User: The site on this STAS domain-containing protein from Planctomycetaceae is mostly helical, with greasy side chains lying among lysines, arginines and glutamates. How does a nanobody cover the nonpolar parts while accommodating the charges?

The target is: MIDLAEGWSLTVDEGPEWLFFRLSQVSDEHELEPELAKVVWRHAEQRGRKRLVFELDHHTLLSSYLIGQLVLLHKRAEIEGGVFRLCDFAEYAHQALARMGMASRFPNYRNREDAVMGHLPQTRV

The starting nanobody is: QVQLVESGGGLVQAGGSLRLSCAASGRTTILYAMGWFRQAPGKERDIVAAIFIGVGDIYYADSVKGRFTISRDNAKNTVYLQMNSLKPEDTAVYYCNALALNLDTGQIPDSWGQGTQVTVSS

Predicted starting complex, target first:
């Protein structure tokens, strides 16, 4: 469990070269938007990792603010020679990313294993 | 989409200094990151330095640490690259890059400037 903001839960699992983050909103109370990008990258730096997989609980709304945080993490990983990938996103959340022009940058990997291996989800007509 | 204009490039002798500027302008935007990349002839474009806005962190490529300093003027939406102790290997076209949310379209394009030439003679 990583300390984020009141009403949010961020968990992390460690692999040899990868970190796996999962974000959940645990309350609907008013609070500041979480500094997700800052917290995630700080934890990755502390553990010497630049290869990250991120999951969003299917009951958590993906706001435009949170999308901005995910995009910042992706850009930062790209700049610093790492990888930032998403997996197991609900359809509505992935469609929100697509509307912002980010579908190609954020394939919705099926699970953590596929995200680690770079096995892109199949896209069929 | 944010427009980026670089300035400050030129010819300088090894050991000299240059200061690059990148001004960001355009429609209503939220900046996420700004930075400098460079591309030498026949090579890929490489990161030089970046500022991650909001989080406040700065990144430098190992080849420029201690010699280059990136800074930002929030009032002018301008990013600077102070380049000291220049070496011939720093010769490249330097590109400003920004990641910004366009509030009119809802898109987050990756924007690039036209580039400014830096040439360091031995």
């Amino acid at each position: 469990m990583i300390d984020l903001a009141e009403g949010w839960s961020l968990t992390v699992d460690e692999g040899p070269e990868w970190l796996f983050f999962r974000l959940s909103q645990v309350s609907d109370e008013h609070e500041l938007e979480p500094e997700l990008a800052k917290v995630v990258w700080r934890h990755a730096e502390q553990r010497g990792r630049k290869r990250l997989v991120f999951e969003l609980d299917h009951h958590t709304l993906l706001s435009s603010y949170l999308i901005g945080q995910l995009v910042l993490l992706h850009k930062r990983a790209e700049i610093e020679g790492g990888v930032f990938r998403l997996c197991d996103f609900a359809e509505y959340a992935h469609q929100a990313l697509a509307r912002m022009g980010m579908a190609s940058r954020f394939p919705n990997y099926r699970n953590r294993e596929d995200a680690v291996m770079g096995h892109l989800p199949q896209t069929r007509v | 989409q944010v427009q980026l204009v670089e300035s400050g490039g030129g010819l300088v002798q090894a050991g000299g200094s240059l200061r690059l500027s990148c001004a960001a302008s355009g429609r209503t935007t939220i900046l996420y990151a700004m930075g400098w990349f460079r591309q030498a002839p026949g090579k890929e474009r490489d990161i030089v330095a970046a500022i991650f806005i909001g989080v406040g962190d700065i990144y430098y490529a190992d080849s420029v640490k201690g010699r280059f300093t990136i800074s930002r003027d929030n009032a002018k939406n301008t990013v600077y690259l102070q380049m000291n102790s220049l070496k011939p290997e720093d010769t490249a076209v330097y590109y400003c890059n920004a990641l910004a949310l366009n509030l009119d379209t809802g898109q987050i394009p990756d924007s690039w400037g036209q580039g400014t030439q830096v040439t360091v003679s031995s």

Model: It begins with CDR2 against the target's Leu72, Arg76 and Ile79, and CDR3 against Val71, Lys75 and Met100. Numbering runs sequentially along each chain, without an antibody scheme. All structures and binding outcomes here are computed, and none has been measured.

User: Call the best design so far the incumbent, and make every mutation in that nanobody. Is a variant with glycine 54 to threonine, glycine 106 to asparagine and glutamine 107 to leucine a poorer binder?

Model: Yes, it is predicted to be far poorer, with no reliable docking position. In the incumbent, Gly54 of CDR2 has no steady contact. In CDR3, Gly106 grazes target Met100, while Gln107 rests on Met100 and hydrogen-bonds to the backbone of target Arg99. This variant cannot tell us which mutation is responsible.

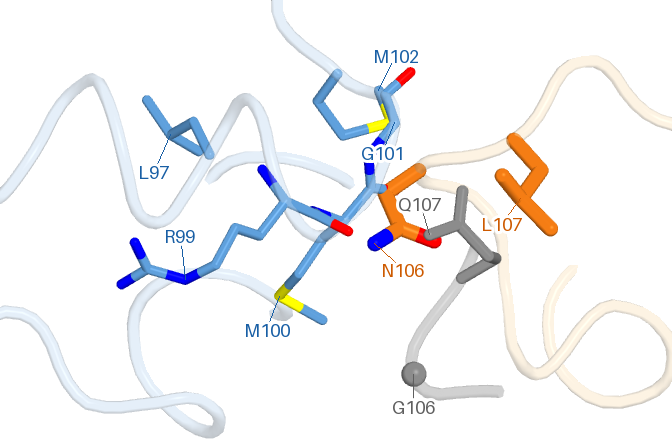
Glutamine 107 to leucine and glycine 106 to asparagine are overlaid on the incumbent's pose near target Arg99 and Met100, with old side chains gray, new ones orange and target residues blue. Here and below, any dashes link polar atoms that lie close in one sampled model; a bond that most other predictions lack is treated as absent in the text.

User: How does glutamine 107 to leucine alone compare with the incumbent in affinity?

Model: Its predicted affinity falls far short, and again the binding position is uncertain. Leucine could offer a nonpolar surface to target Met100, but it has no amide to bond with the backbone of target Arg99. That hydrogen bond probably helps fix CDR3 in place.

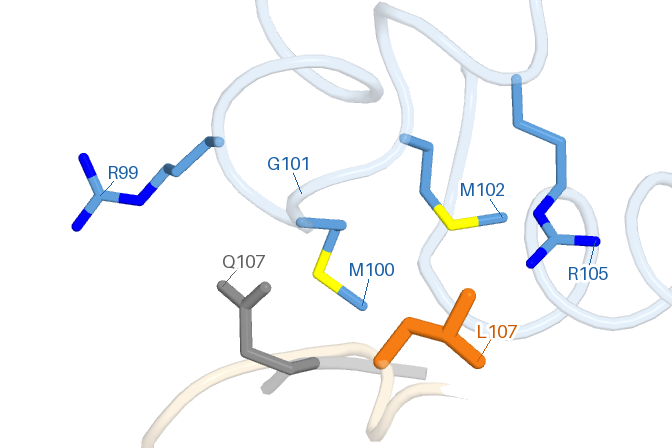
Glutamine 107 to leucine is shown near target Arg99, Met100 and Met102.

User: Would valine 55 to aspartate lose grip on the target?

Model: Yes, its modelled grip loosens sharply, leaving no dependable pose. Val55 in CDR2 lies against target Ala37 and Lys38. A nearby lysine might seem to invite an acid, but this spot apparently suits nonpolar packing, and burying a carboxylate means stripping away its water.

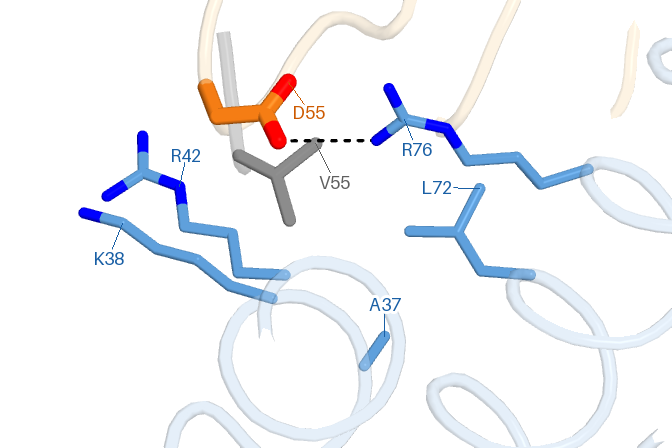
Valine 55 to aspartate is shown near target Ala37 and Lys38.

User: For glycine 106 to asparagine alone, which way does binding move?

Model: Upward: predicted binding improves, and this variant becomes the incumbent. Gly106 only brushes target Met100, and Asn106 brushes both Arg99 and Met100. Elsewhere, the binder's Asp57 is no longer close to the like charge of target Glu45. These small shifts do not clearly explain the gain, though replacing a flexible glycine may steady the loop.

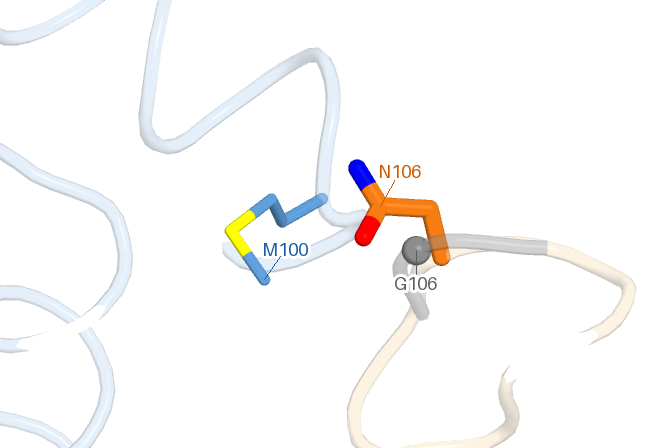
Glycine 106 to asparagine is shown beside target Met100.

User: Is the aspartate 110 to glutamate variant a poorer binder?

Model: No, it is predicted to be about equivalent, so Asp110 stays. Both acids form salt bridges from CDR3 to target Lys75 and Arg105. The longer glutamate also lies near the like charge of target Glu78, while the binder's Ile108 gains contact with Met102. Keeping the charge seems to matter more than the exact reach.

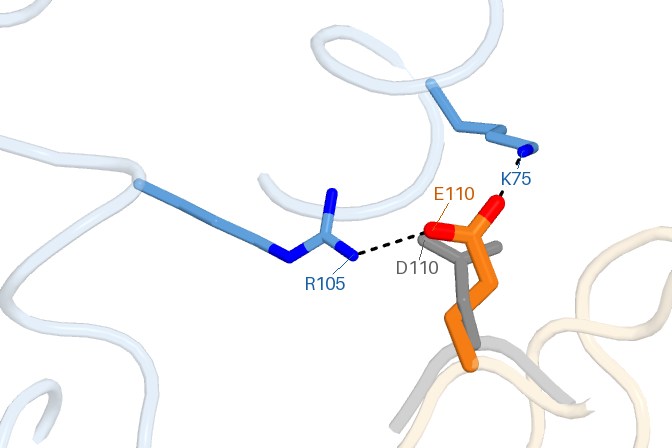
Aspartate 110 to glutamate is shown with target Lys75 and Arg105.

User: How does a variant with tyrosine 32 to histidine, phenylalanine 52 to glycine and leucine 99 to valine compare?

Model: It falls far below the incumbent in predicted affinity and finds no trustworthy pose. Tyr32 in CDR1 normally covers target Gly68, Phe52 in CDR2 spans Leu72, Arg76 and Ile79, and the binder's Leu99 in CDR3 meets Val71 and Lys75. Every replacement is smaller, so lost packing is plausible, but the blame cannot be divided.

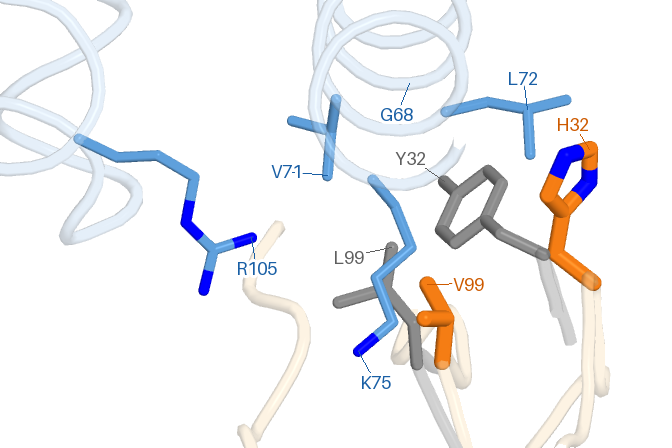
Tyrosine 32 to histidine and leucine 99 to valine are overlaid on the incumbent's pose near target Gly68, Val71 and Lys75.

User: Would tyrosine 59 to histidine weaken the hold?

Model: No, the expected hold is about the same, and Tyr59 is kept. Either ring at this CDR2 position lies against target Ile79 and Glu80. A flat ring may be enough here, without any need for tyrosine's hydroxyl.

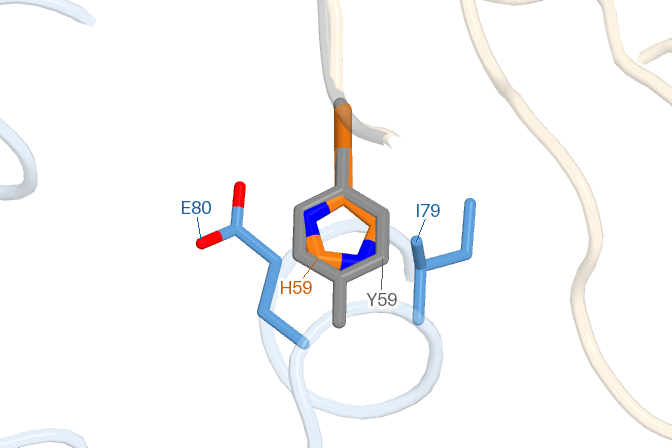
Tyrosine 59 to histidine is shown against target Ile79 and Glu80.

User: In which direction does phenylalanine 52 to tyrosine shift binding?

Model: Upward: computed binding improves, making this the new incumbent. Tyr52 keeps phenylalanine's contacts with target Leu72, Arg76 and Ile79, and adds a hydrogen bond to Glu80. The likely advantage is that the ring still covers the helix while its hydroxyl reaches a charged partner.

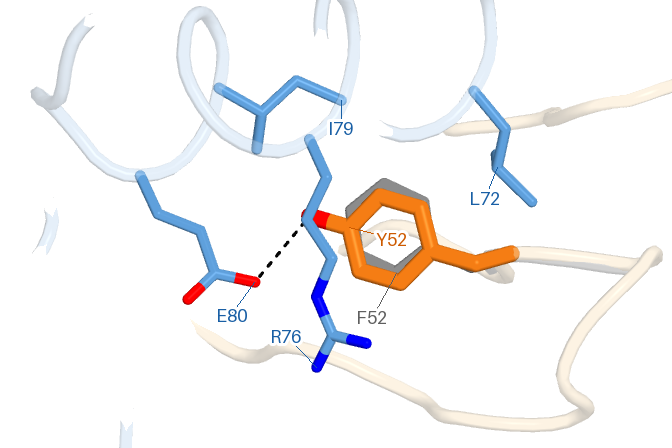
Phenylalanine 52 to tyrosine is shown among target Leu72, Arg76, Ile79 and Glu80.

User: Is a variant with leucine 99 to tryptophan, asparagine 106 to alanine and glutamine 107 to glutamate a poorer binder?

Model: Yes, much poorer by prediction. Trp99 retains leucine's contacts with target Val71 and Lys75 and extends to Met102 and Arg105. However, Ala106 only skims target Arg99 and Met100, whereas Asn106 rests on Met100 in this incumbent. Glu107 still touches Met100 but loses the bond to the target's Arg99 backbone. That loss echoes the leucine mutation at 107, although no single cause is isolated.

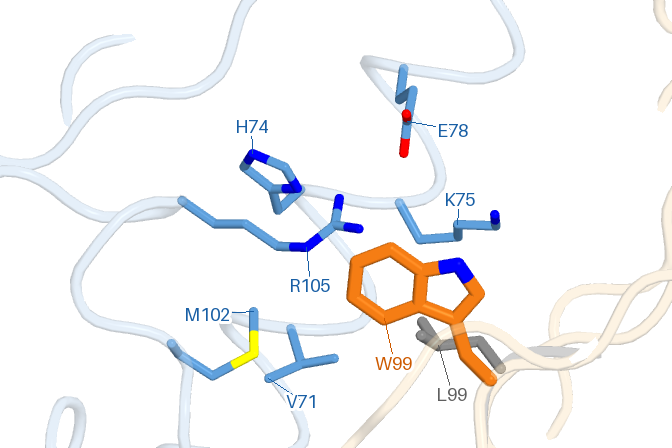
Leucine 99 to tryptophan is shown near target Val71, Lys75, Met102 and Arg105.

User: How does isoleucine 108 to proline measure up in affinity?

Model: It is predicted to trail the incumbent badly, without a settled pose. Ile108 in CDR3 fits against a nonpolar cluster of target Val71, Met100 and Met102. Proline has less reach, restricts the backbone and lacks an amide hydrogen, so it could disturb both packing and loop shape.

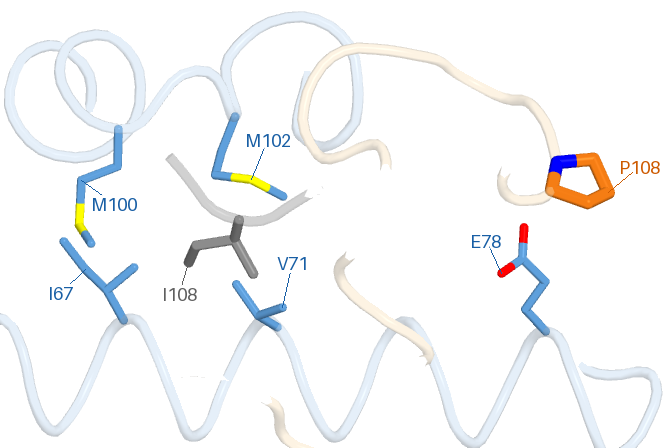
Isoleucine 108 to proline is overlaid on the incumbent's pose near target Val71, Met100 and Met102.

User: Would tyrosine 32 to threonine lose grip?

Model: Yes, the computed grip is far looser, and the placement becomes unreliable. Tyr32 lies over target Gly68, whose lack of a side chain lets a ring approach the helix closely. Short, branched threonine probably cannot cover that surface.

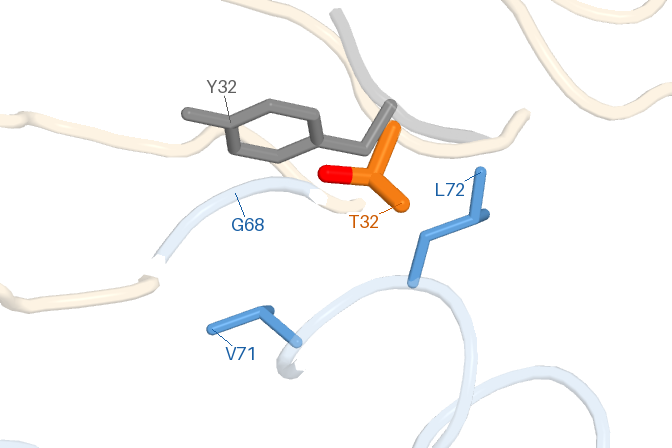
Tyrosine 32 to threonine is overlaid on the incumbent's pose near target Gly68, Val71 and Leu72.

User: Which way does binding go with leucine 99 to lysine?

Model: Downward: predicted binding deteriorates greatly, with no convincing pose. The binder's Leu99 contacts target Val71 and Lys75. Lysine would bring a positive charge to a nonpolar contact and beside another lysine, which likely accounts for the drop.

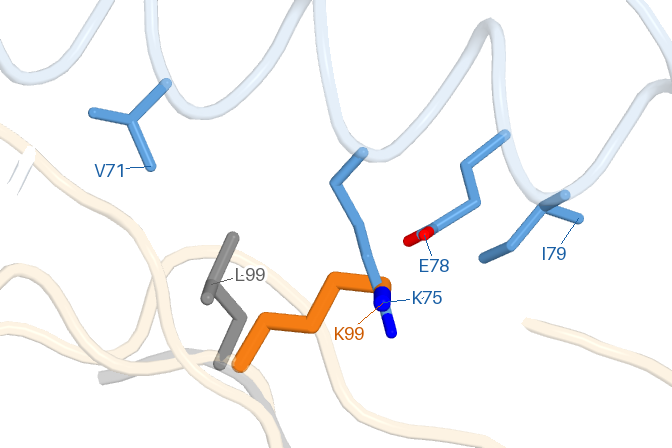
Leucine 99 to lysine is overlaid on the incumbent's pose near target Val71 and Lys75.

User: Is the aspartate 110 to glycine variant a poorer binder?

Model: Yes, it is modelled as far poorer, and its docking is uncertain. Asp110 pairs with target Lys75 and Arg105, despite sitting near Glu78. Glycine removes that repulsion but also the salt bridges. Since glutamate is tolerated, the negative charge looks important.

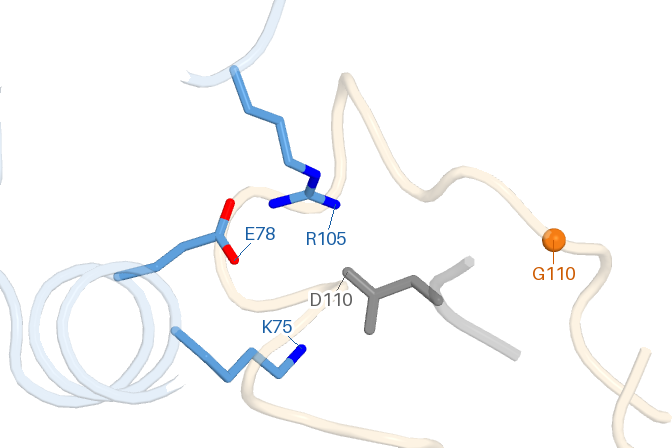
Aspartate 110 to glycine is overlaid on the incumbent's pose near target Lys75, Glu78 and Arg105.

User: How does tyrosine 59 to aspartate compare in affinity?

Model: Its expected affinity is far lower, and no reliable pose emerges. Tyrosine and histidine both cover target Ile79 and Glu80. Aspartate offers no ring for the isoleucine and would put a negative charge near the glutamate, and either could be costly.

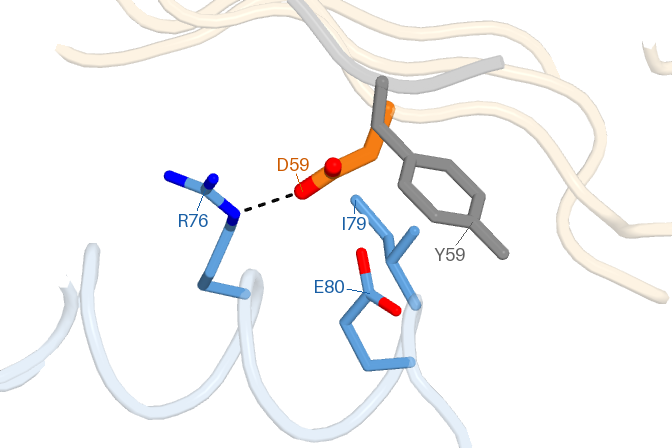
Tyrosine 59 to aspartate is shown near target Arg76, Ile79 and Glu80.

User: Would tyrosine 32 to tryptophan loosen the grip?

Model: Yes, greatly so in the prediction, which yields no dependable placement. Tryptophan is aromatic too, but its larger ring system may not fit where Tyr32 meets target Gly68. Together with the threonine result, this suggests a position particular about size and shape.

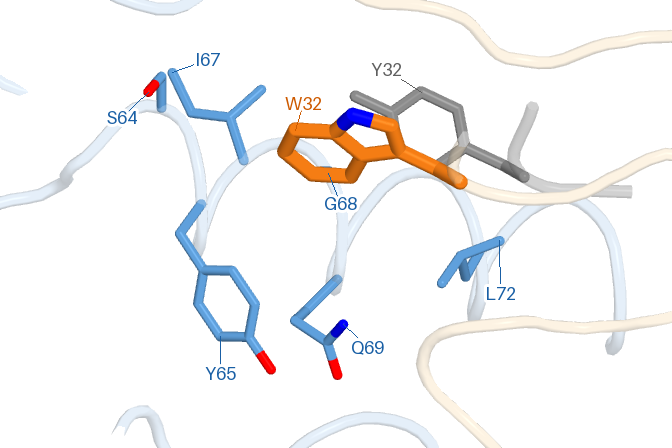
Tyrosine 32 to tryptophan is shown near target Tyr65, Gly68 and Leu72.

User: What is the direction for alanine 33 to valine, leucine 101 to phenylalanine and proline 109 to leucine together?

Model: Upward: predicted binding improves, and all three pass into the new incumbent. In CDR1, Ala33 only grazes target Leu72 and Lys75, whereas Val33 sits against Lys75. In CDR3, Phe101 turns leucine's glancing touch on target Met100 into real packing. Neither proline nor leucine at 109 makes steady contact, but neighbouring Ile108 gains a backbone-to-backbone hydrogen bond with Met100. Fuller packing and a loop adjustment could both help, so no one mutation earns the credit.

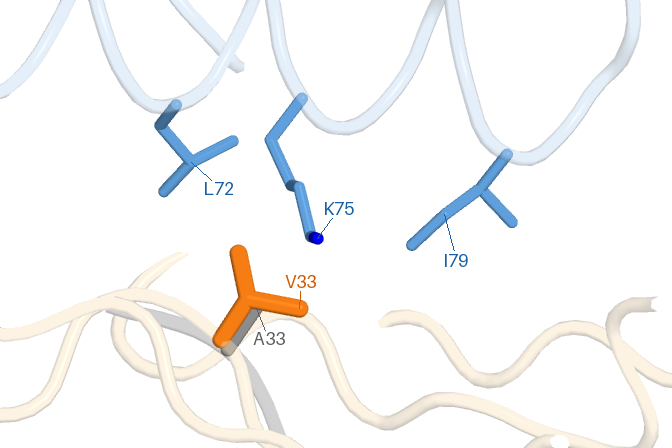
Alanine 33 to valine is shown near target Leu72, Lys75 and Ile79.

User: Is the tyrosine 52 to methionine variant a poorer binder?

Model: Yes, it is predicted to be poorer, so Tyr52 stays. Tyrosine now lies against target Arg76, Ile79 and Glu80, hydrogen-bonding to the last. Methionine keeps only the Arg76 contact, and the binder's Val55 loses touch with Leu72. A flexible chain seems unable to replace the broad ring and its hydroxyl.

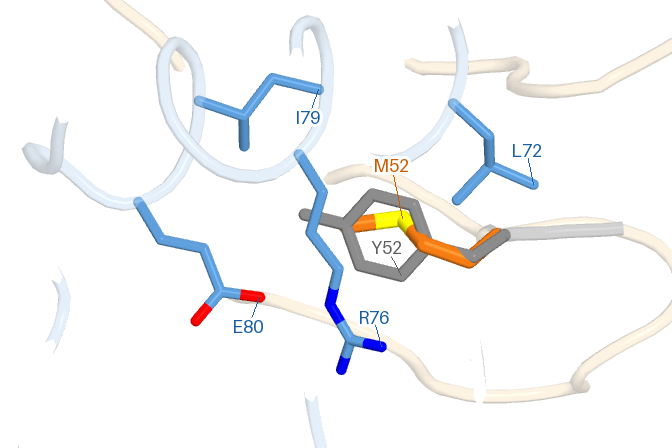
Tyrosine 52 to methionine is shown near target Arg76, Ile79 and Glu80.

User: How does asparagine 106 to aspartate compare in affinity?

Model: It closely matches the incumbent in predicted affinity, and Asn106 is retained. Both side chains merely brush target Arg99 and Met100, and the acid forms no salt bridge with that arginine. Their similar shape may matter more here than charge.

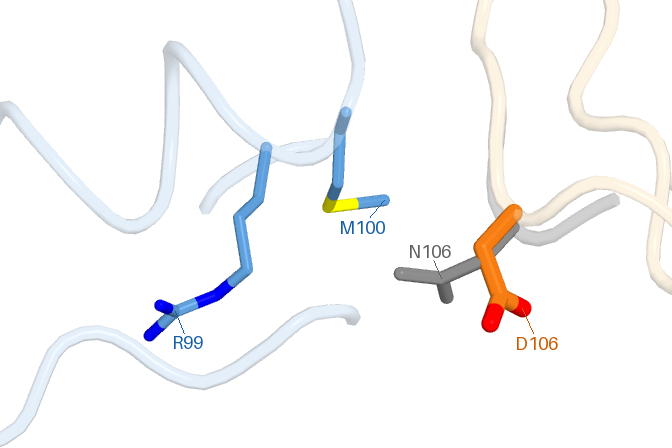
Asparagine 106 to aspartate is shown beside target Arg99 and Met100.

User: Which design comes out best overall?

Model: It is the one carrying glycine 106 to asparagine, phenylalanine 52 to tyrosine, alanine 33 to valine, leucine 101 to phenylalanine and proline 109 to leucine. It is predicted to bind far better than the start, with a confidently modelled interface.

Its sequence is: QVQLVESGGGLVQAGGSLRLSCAASGRTTILYVMGWFRQAPGKERDIVAAIYIGVGDIYYADSVKGRFTISRDNAKNTVYLQMNSLKPEDTAVYYCNALAFNLDTNQILDSWGQGTQVTVSS

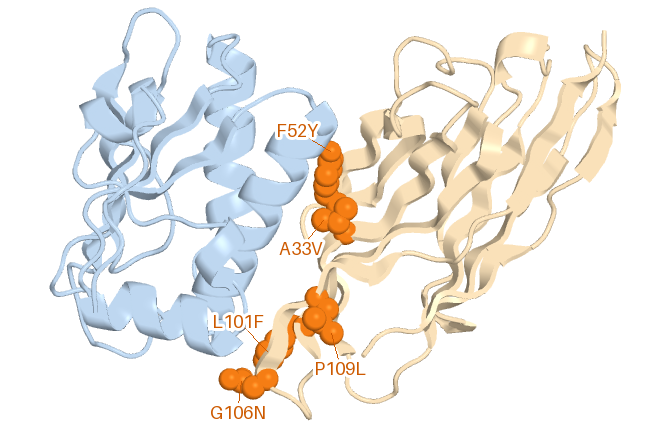
The final complex has the target in pale blue, the binder in pale orange and the side chains that differ from the start as orange spheres.

User: What does this target want from a binder?

Model: The predictions favor close nonpolar packing with well-placed polar partners. In CDR2, that means tyrosine at 52 covering target Arg76 and Ile79 and bonding to Glu80, a tyrosine or histidine ring at 59, and nonpolar valine at 55. In CDR1, they favor tyrosine at 32 over target Gly68.

In CDR3, they favor leucine at 99 and isoleucine at 108 against the patch around target Val71, glutamine at 107 bonding to the target's Arg99 backbone, and an acid at 110 for target Lys75 and Arg105. Asparagine or aspartate suits 106, while Val33, Phe101 and Leu109 are supported only as a group. The binder's Asp57 pairs with target Arg76 and its Asn97 bonds to Lys75, though neither is tested by mutation.

The predictions argue against aspartate at 55 or 59, lysine at 99, proline at 108, methionine at 52, and threonine or tryptophan at 32, and against giving up the amide at 107 or the charge at 110.